# Reading a nanobody interface against a DUF971 protein

The starting design is a nanobody (VHH) set against a DUF971 domain-containing protein from Chitinibacteraceae.

Target sequence: MNPVQLELTPKVLRVSWADLRAEFSFPQLRAECRCTECQAAWLQGEKPDIQPGLVVRDITLIGYYAIQLHFSDGHERGIFPWDYLYKLAINH

Starting nanobody: QVQLQESGGGLVQAGGSLRLSCAASGRISNLKAVGWFRQAPGTEREFVAAIDVIFGDTYYADSVKGRFTISIDKAKNTVYLQMNSLKPEDTAVYYCAARALGSGGYKYDYWGQGTQVTVSS

This is the structural model for those sequences.
Amino acid sequence: MNPVQLELTPKVLRVSWADLRAEFSFPQLRAECRCTECQAAWLQGEKPDIQPGLVVRDITLIGYYAIQLHFSDGHERGIFPWDYLYKLAINH
Amino acid sequence: QVQLQESGGGLVQAGGSLRLSCAASGRISNLKAVGWFRQAPGTEREFVAAIDVIFGDTYYADSVKGRFTISIDKAKNTVYLQMNSLKPEDTAVYYCAARALGSGGYKYDYWGQGTQVTVSS
């Protein structure tokens, strides 16, 4: 489900769909990263190393289905499909 | 919210096979991950295998790679651990665990009561 609006603020990522509006903190997004290394870690139950003051510096659109988040800790492999973000929002 | 119940444990000779089942009482589609952990007496609980419920990717501890296979049947709300080429060091209580999608924690939040697997030499 593709959103109608995306807004990056200094503290949160706001994503709006026709039926739902959500705010995601940057630590939350970093903890839910699905790159190979991050997925292996949280599948093992390992806590991610999230530094205080973490922000998203930039966003890259990946086709029509996802965004890539560029975190201030240099982590940039995080691909977040819109459907994944929607599921995170409704399971909060 | 989600209750997990393991089954399929038992006594088996080395080299044998067992299939563990983990039945979930809630919707498994609302989970982020389901995994298997094990604990032998006098040891810390250790990770065995896990599956990403959304995308189907799997991850295995090095000690079980090539011998164990995790799979999921979403229609039956059940996760399986097929254990082949069993060794005496695989003897442990095996726990099914799940992590909810969008939970506030980074740990597995739901745990079964465990099923005993005993591999005789």

Residues are numbered sequentially along each chain, without an antibody numbering scheme. All structures and outcomes here come from computation, not from experiment.

The nanobody uses all three CDR loops and a little framework. Its Lys32, Ala33, Phe47, Ala50, Asp52, Asp57, Tyr59 and Tyr108 gather around the target's helical stretch from Gln39 to Gln44. Binder Ile54 and Leu101 reach another helix, carrying target Tyr84, Lys87 and Leu88, while binder Tyr106 lies against a loop. Salt bridges join binder Lys32 and Arg99 to target Glu32, and binder Asp52 to target Arg34.

## 1. I54F

Binder Ile54, in CDR2, packs against target Tyr84. Is the I54F mutant predicted to hold onto the target as well as the starting design does?

Yes, just as well. The larger ring spreads across target Asp83, Tyr84 and Lys87, but the wider contact brings no clear advantage. The starting design remains the running best.

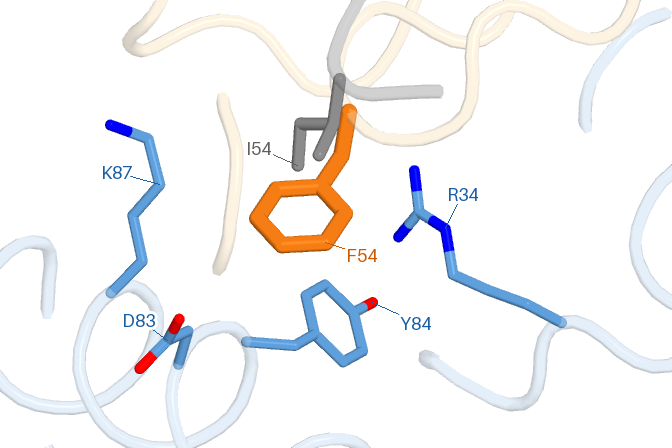
I54F beside target Arg34, Asp83, Tyr84 and Lys87, with the old side chain gray, the new one orange and target residues blue. Only one of the repeated predictions is pictured each time, with dashes for its possible hydrogen bonds; a bond that most other predictions lack is treated as absent in the text.

## 2. K32D

Binder Lys32, in CDR1, forms a salt bridge with target Glu32 and rests on Trp42. Does K32D enhance predicted binding?

No, it is essentially unaltered. The aspartate keeps the Trp42 contact and pairs with target Arg34, though it sits near the like charge of Glu32. The new attraction may offset what is lost. Lys32 stays.

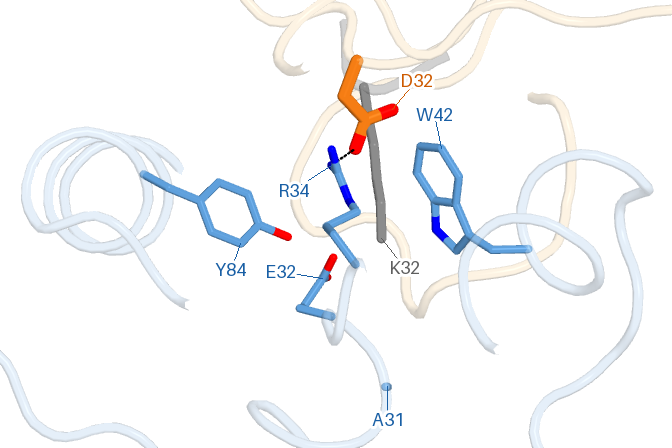
K32D with target Glu32, Arg34 and Trp42.

## 3. L101I

In CDR3, binder Leu101 leans on target Lys87 and Leu88. Is L101I a gain-of-affinity substitution in the model?

No, predicted affinity is about the same. Isoleucine also reaches target Tyr84 and Asn91, while binder Tyr59 loses its packing on target Leu43. Either hydrophobic shape seems to suit this helix, and Leu101 is retained.

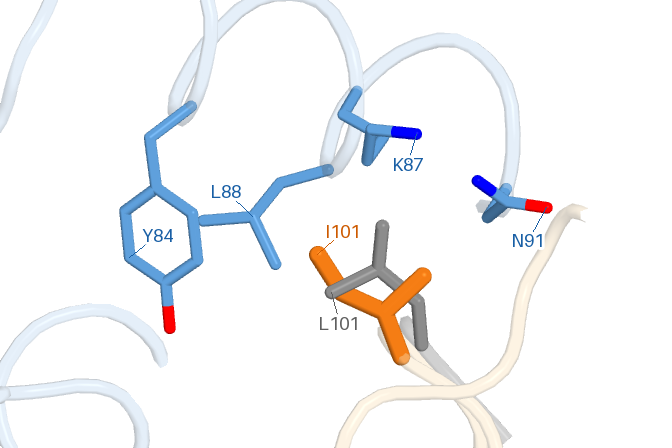
L101I with target Tyr84, Lys87, Leu88 and Asn91.

## 4. N30G

Binder Asn30, in CDR1, only grazes target Asn91. Suppose a colleague expects the N30G mutant to bind more poorly than the running best. Does the prediction agree?

No, computed binding is comparable. Glycine is just as peripheral, and new hydrogen bonds from binder Arg99 and Gly102 bring no net benefit. The asparagine probably contributes little, but it stays.

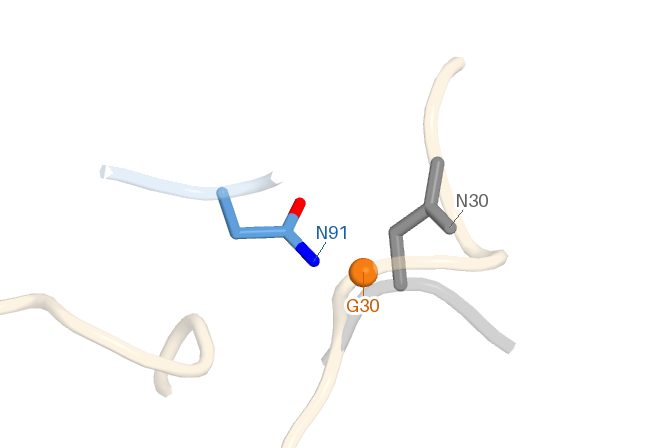
N30G near target Asn91.

## 5. D57G

Binder Asp57, in CDR2, packs against target Gln39 and hydrogen-bonds to it. Going by predicted binding, would you regret ordering D57G?

No, it improves predicted binding and becomes the running best. Glycine only brushes target Gln39 and Leu43, and binder Tyr59 loses its hydrogen bond to Gln44. However, binder Phe55 now reaches target Pro81, and Arg99 bonds to the backbone of target Trp42.

Both new contacts also appear in the first mutant, so they are an incomplete explanation. Perhaps the aspartate costs more to strip of water than its hydrogen bond repays, or glycine lets the loop relax.

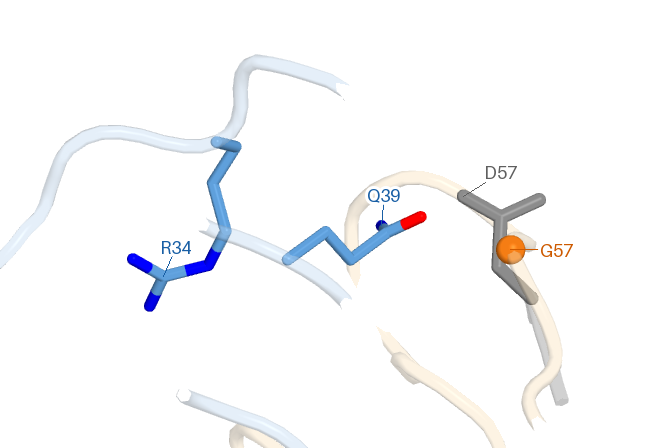
D57G with target Arg34 and Gln39.

## 6. F55G

Binder Phe55, in CDR2, now covers target Arg34, Pro81 and Tyr84. Is the F55G mutant expected to hold on as well as before?

Yes, just as well. Glycine hardly reaches Arg34, but binder Ile54 picks up that contact and Leu101 packs against Tyr84. These neighbours may compensate for the missing ring. The running best keeps Phe55.

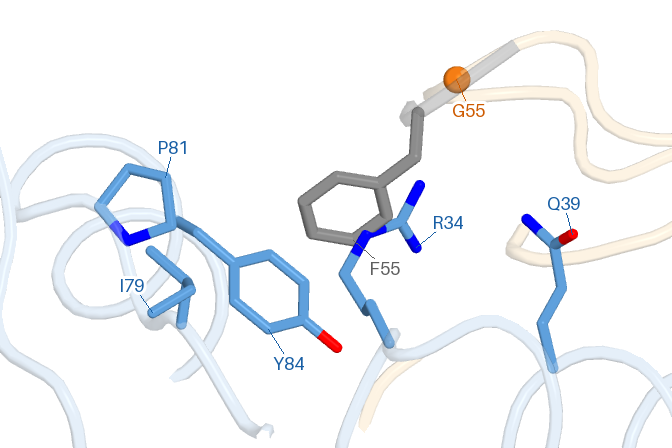
F55G with target Arg34, Pro81 and Tyr84.

## 7. I51V

Binder Ile51, in CDR2, has only a glancing contact with target Leu43. Is modelled binding enhanced by I51V?

No, it is essentially unaltered. Valine keeps the branched, hydrophobic character and the same faint contact, so the target probably encounters little difference. Ile51 remains.

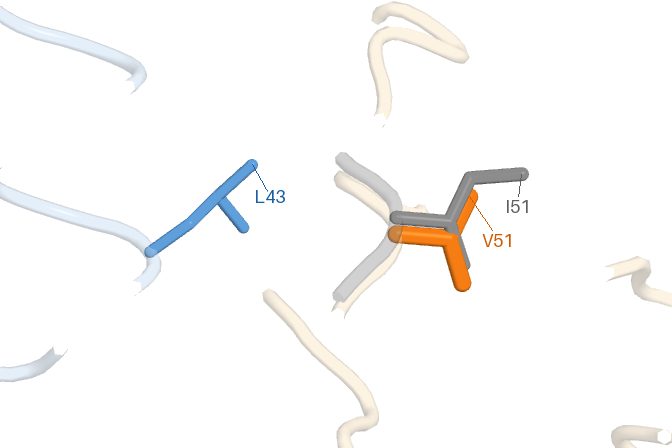
I51V near target Leu43.

## 8. Y59N

Binder Tyr59, in CDR2, lies across target Ala40, Leu43 and Gln44. Does Y59N count as a predicted gain in affinity?

No, computed affinity is comparable. Asparagine still packs against Ala40 and Leu43, and it hydrogen-bonds to Gln44. That polar contact may make up for the smaller surface. The substitution is not carried forward.

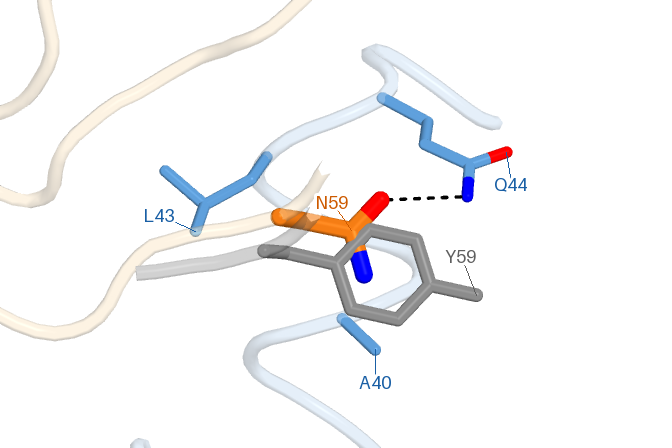
Y59N with target Ala40, Leu43 and Gln44.

## 9. Y108I

Binder Tyr108, in CDR3, packs against target Leu43 and Gly45 and hydrogen-bonds to the Leu43 backbone. Your colleague expects Y108I to bind more poorly than the running best. Does the model bear that out?

Yes, predicted binding is far worse, and Tyr108 stays. The mutant yields no reliable bound arrangement, so its contacts cannot be read. Isoleucine lacks both the flat ring and the hydroxyl, which probably help seat the binder at the end of this helix.

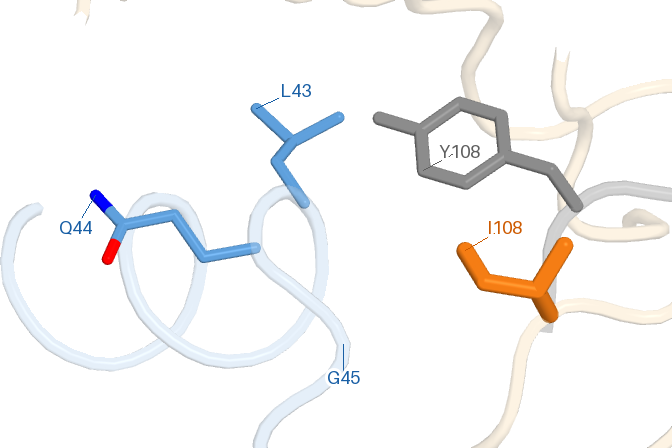
Y108I with target Leu43, Gln44 and Gly45.

## 10. Y108L

The same Tyr108, with its hold on target Leu43 and Gly45, can instead become leucine, which branches farther from the backbone. Would the prediction make you regret ordering Y108L?

Probably, because computed binding falls sharply and again no trustworthy complex emerges. Two aliphatic shapes now fare alike, suggesting that hydrophobicity alone is insufficient. Neither separates the value of the ring from that of the hydrogen bond. Tyr108 is kept.

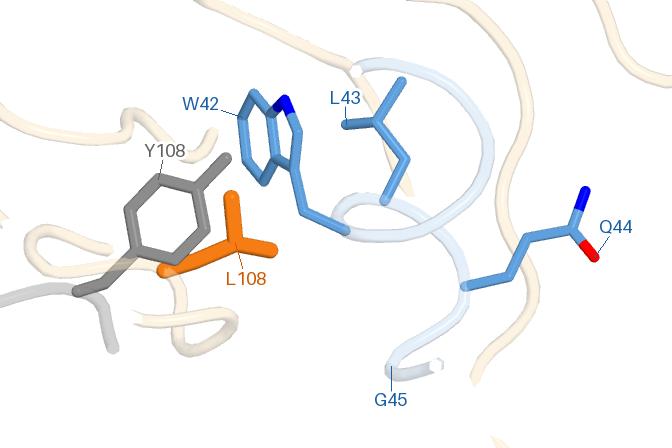
Y108L with target Trp42, Leu43, Gln44 and Gly45.

## 11. Y106R

Binder Tyr106, in CDR3, rests along the target loop of Glu46, Lys47 and Pro48. Does the Y106R mutant hold on as well as before in the model?

No, it is predicted to hold on less well, so Tyr106 stays. Arginine finds no stable contact with the target, even with Glu46 nearby. A flexible, charged chain is probably a poor replacement for a ring lying against proline and the hydrocarbon parts of its neighbours.

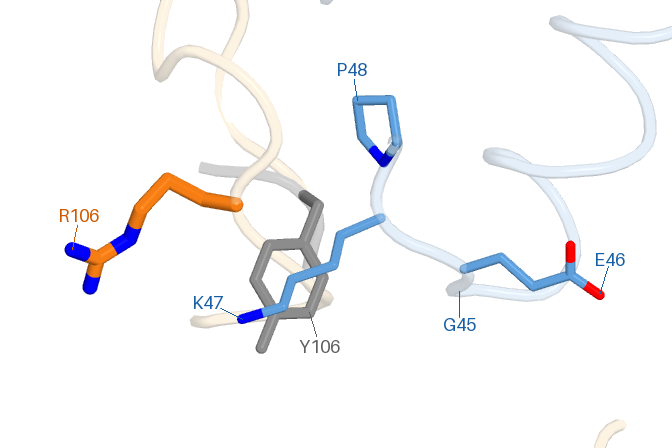
Y106R with target Gly45, Glu46, Lys47 and Pro48.

## 12. G102S

Binder Gly102, in CDR3, sits at the fringe of the interface near target Asn91. Is predicted binding enhanced by G102S?

Yes, it is enhanced, and the running best now carries D57G+G102S. Serine still only skims Asn91, and binder Asp52 loses its hydrogen bond to target Gln39, so the contacts do not explain the gain. Serine may steady the loop by restricting its backbone.

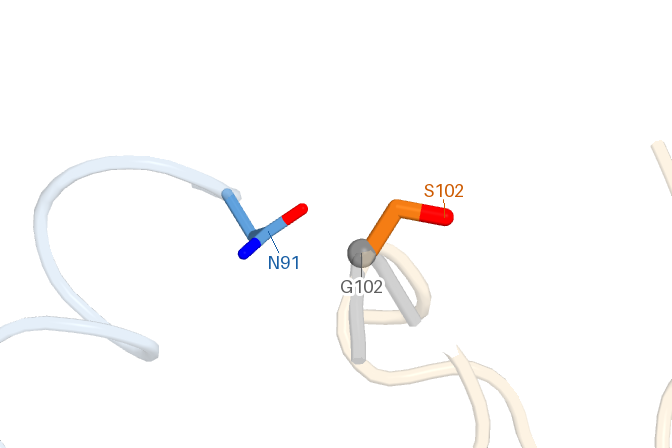
G102S near target Asn91.

## 13. I54F

Binder Ile54 still packs against target Tyr84, but now in a design carrying Gly57 and Ser102. Is I54F a gain-of-affinity substitution when modelled here?

Yes, predicted affinity improves, making D57G+G102S+I54F the running best. The ring covers target Pro81 as well as Asp83, Tyr84 and Lys87. Since this substitution is neutral in the starting design, the intervening changes may let it settle more fully on the patch. Which of them matters is unresolved.

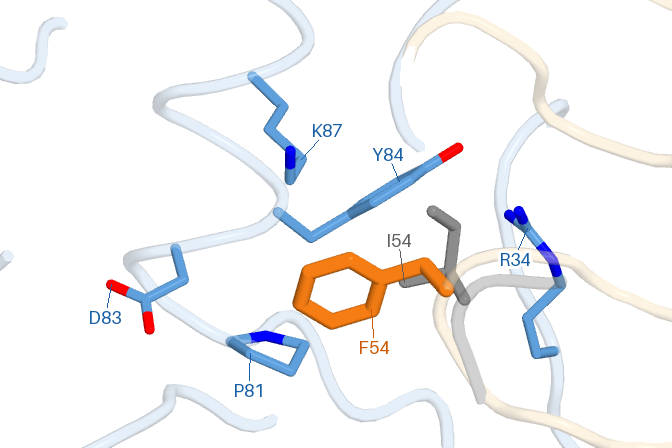
I54F with target Pro81, Asp83, Tyr84 and Lys87.

## 14. T58V

Binder Thr58, in CDR2, is only just within reach of target Gln39 and Leu43. Your colleague thinks T58V will weaken binding. Is that what the model predicts?

No, predicted binding is comparable. Valine swaps a hydroxyl for a methyl group and remains equally marginal, so polarity here seems to matter little. Thr58 is retained.

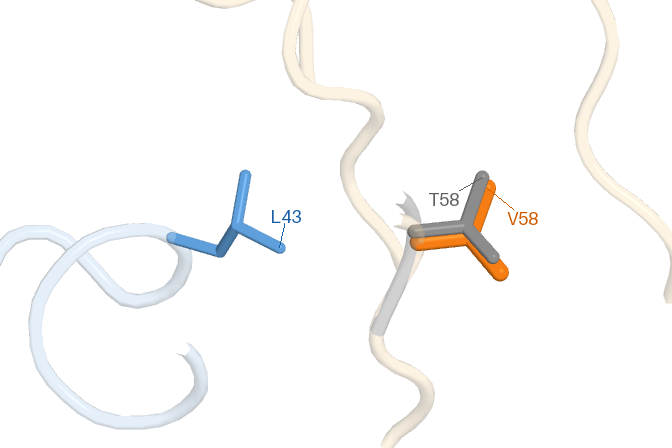
T58V near target Leu43.

## 15. S29H

Binder Ser29, in CDR1, makes scant contact with target Lys87. Judging by computed binding, is S29H an order you would regret?

Not really, as predicted binding is about unchanged. Histidine engages Lys87 no more closely, although binder Ser102 now packs against target Asn91. The added bulk apparently finds little to grip, and Ser29 stays.

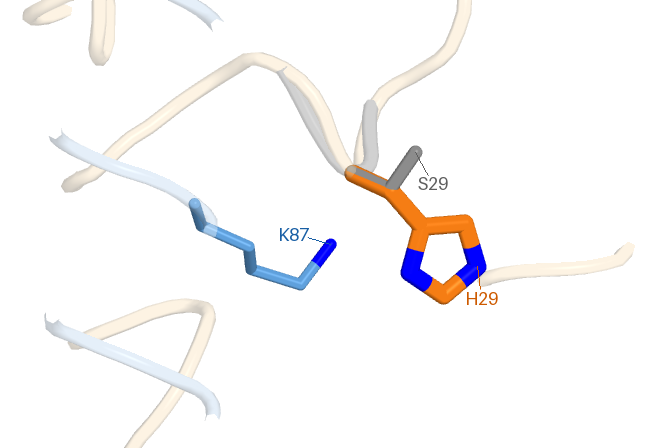
S29H near target Lys87.

## 16. Y106G

Binder Tyr106 still lies along target Glu46, Lys47 and Pro48. Is the Y106G mutant predicted to hold on as well as the running best?

No, its modelled hold is much weaker, and Tyr106 remains. Glycine merely brushes target Gly45, Glu46 and Lys47. Hydrogen bonds appear elsewhere, but binder Lys32 also comes close to the like charge of target Arg34. As with arginine, the likely cost is lost ring packing, perhaps compounded here by a floppier CDR3.

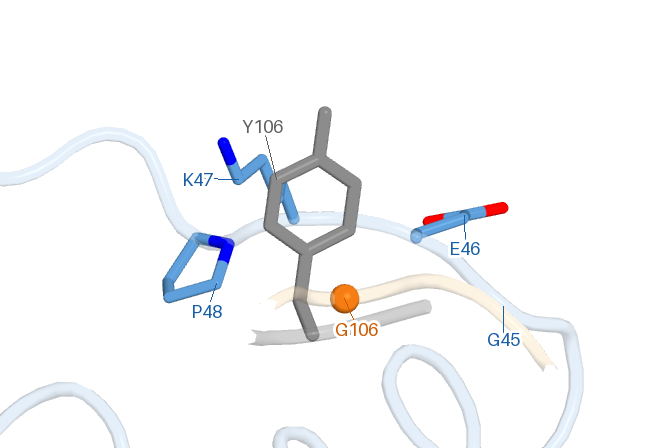
Y106G with target Gly45, Glu46, Lys47 and Pro48.

## 17. F55E

Binder Phe55 packs against target Pro81, Tyr84 and the positively charged Arg34. Does F55E enhance computed binding?

No, predicted binding is diminished, and Phe55 stays. Glutamate forms a salt bridge with Arg34 and a hydrogen bond to target Gln39, but gives up Pro81 and Tyr84. Glycine is tolerated here in an earlier design, so losing the ring is probably not the whole cause. The new charge may be costly to bury, especially with binder Asp52 already paired to Arg34.

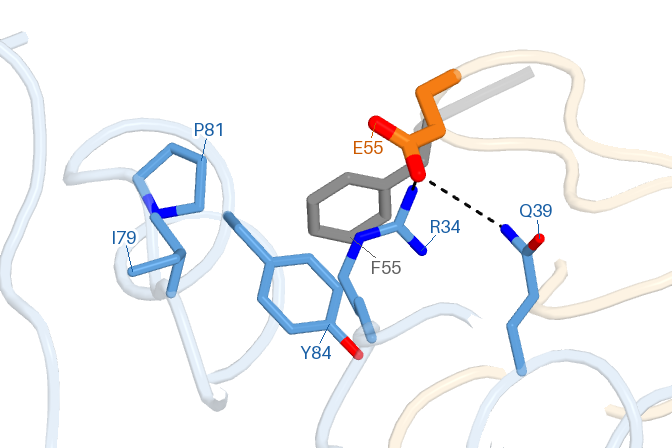
F55E with target Arg34, Gln39, Pro81 and Tyr84.

## 18. A33L

Binder Ala33, in CDR1, sets its methyl group against target Trp42. Is A33L a predicted gain-of-affinity substitution?

No, it greatly reduces predicted affinity, and Ala33 is kept. The model cannot place this mutant on the target with confidence. Leucine probably needs more room than exists beside Trp42, though no dependable structure shows a clash.

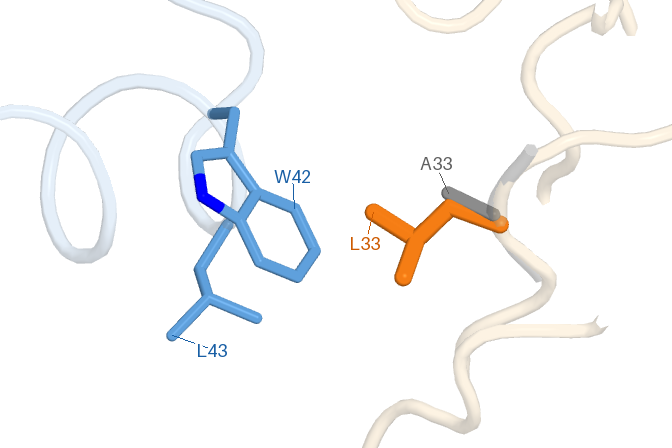
A33L with target Trp42 and Leu43.

## The resulting design

The best design overall carries I54F+D57G+G102S. It is predicted to bind far better than the starting design, and its interface is modelled with confidence.

Final nanobody: QVQLQESGGGLVQAGGSLRLSCAASGRISNLKAVGWFRQAPGTEREFVAAIDVFFGGTYYADSVKGRFTISIDKAKNTVYLQMNSLKPEDTAVYYCAARALSSGGYKYDYWGQGTQVTVSS

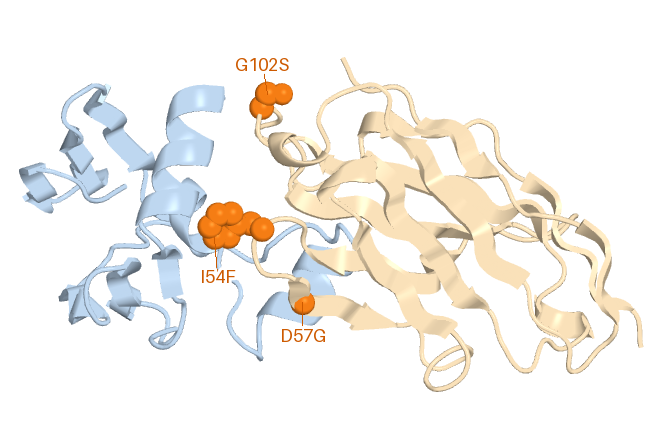
The whole final complex, with the target pale blue, the binder pale orange and the side chains that differ from the start as orange spheres.

## What this target wants from a binder

The predictions favor a close fit around target Trp42 and Leu43, with a small alanine at binder position 33 and tyrosine at 108 to pack and bond to the backbone. They also favor a ring at 106, where tyrosine lies along target Glu46, Lys47 and Pro48. Binder Asp52 pairs with target Arg34 and Arg99 engages Trp42, though neither is varied here.

On the target's Pro81 to Lys87 patch, the predictions prefer phenylalanine at binder position 54 once Gly57 and Ser102 are in place. Glycine is favored over aspartate at 57, and serine over glycine at 102. Position 101 accepts leucine or isoleucine, and positions 29, 30, 32, 51, 58 and 59 each tolerate the one alternative tried.

The changes to avoid, by these predictions, are leucine's bulk at 33, aliphatic replacements at 108, loss of the ring at 106 and glutamate at 55. An extra salt bridge or hydrogen bond is not enough on its own to improve modelled binding.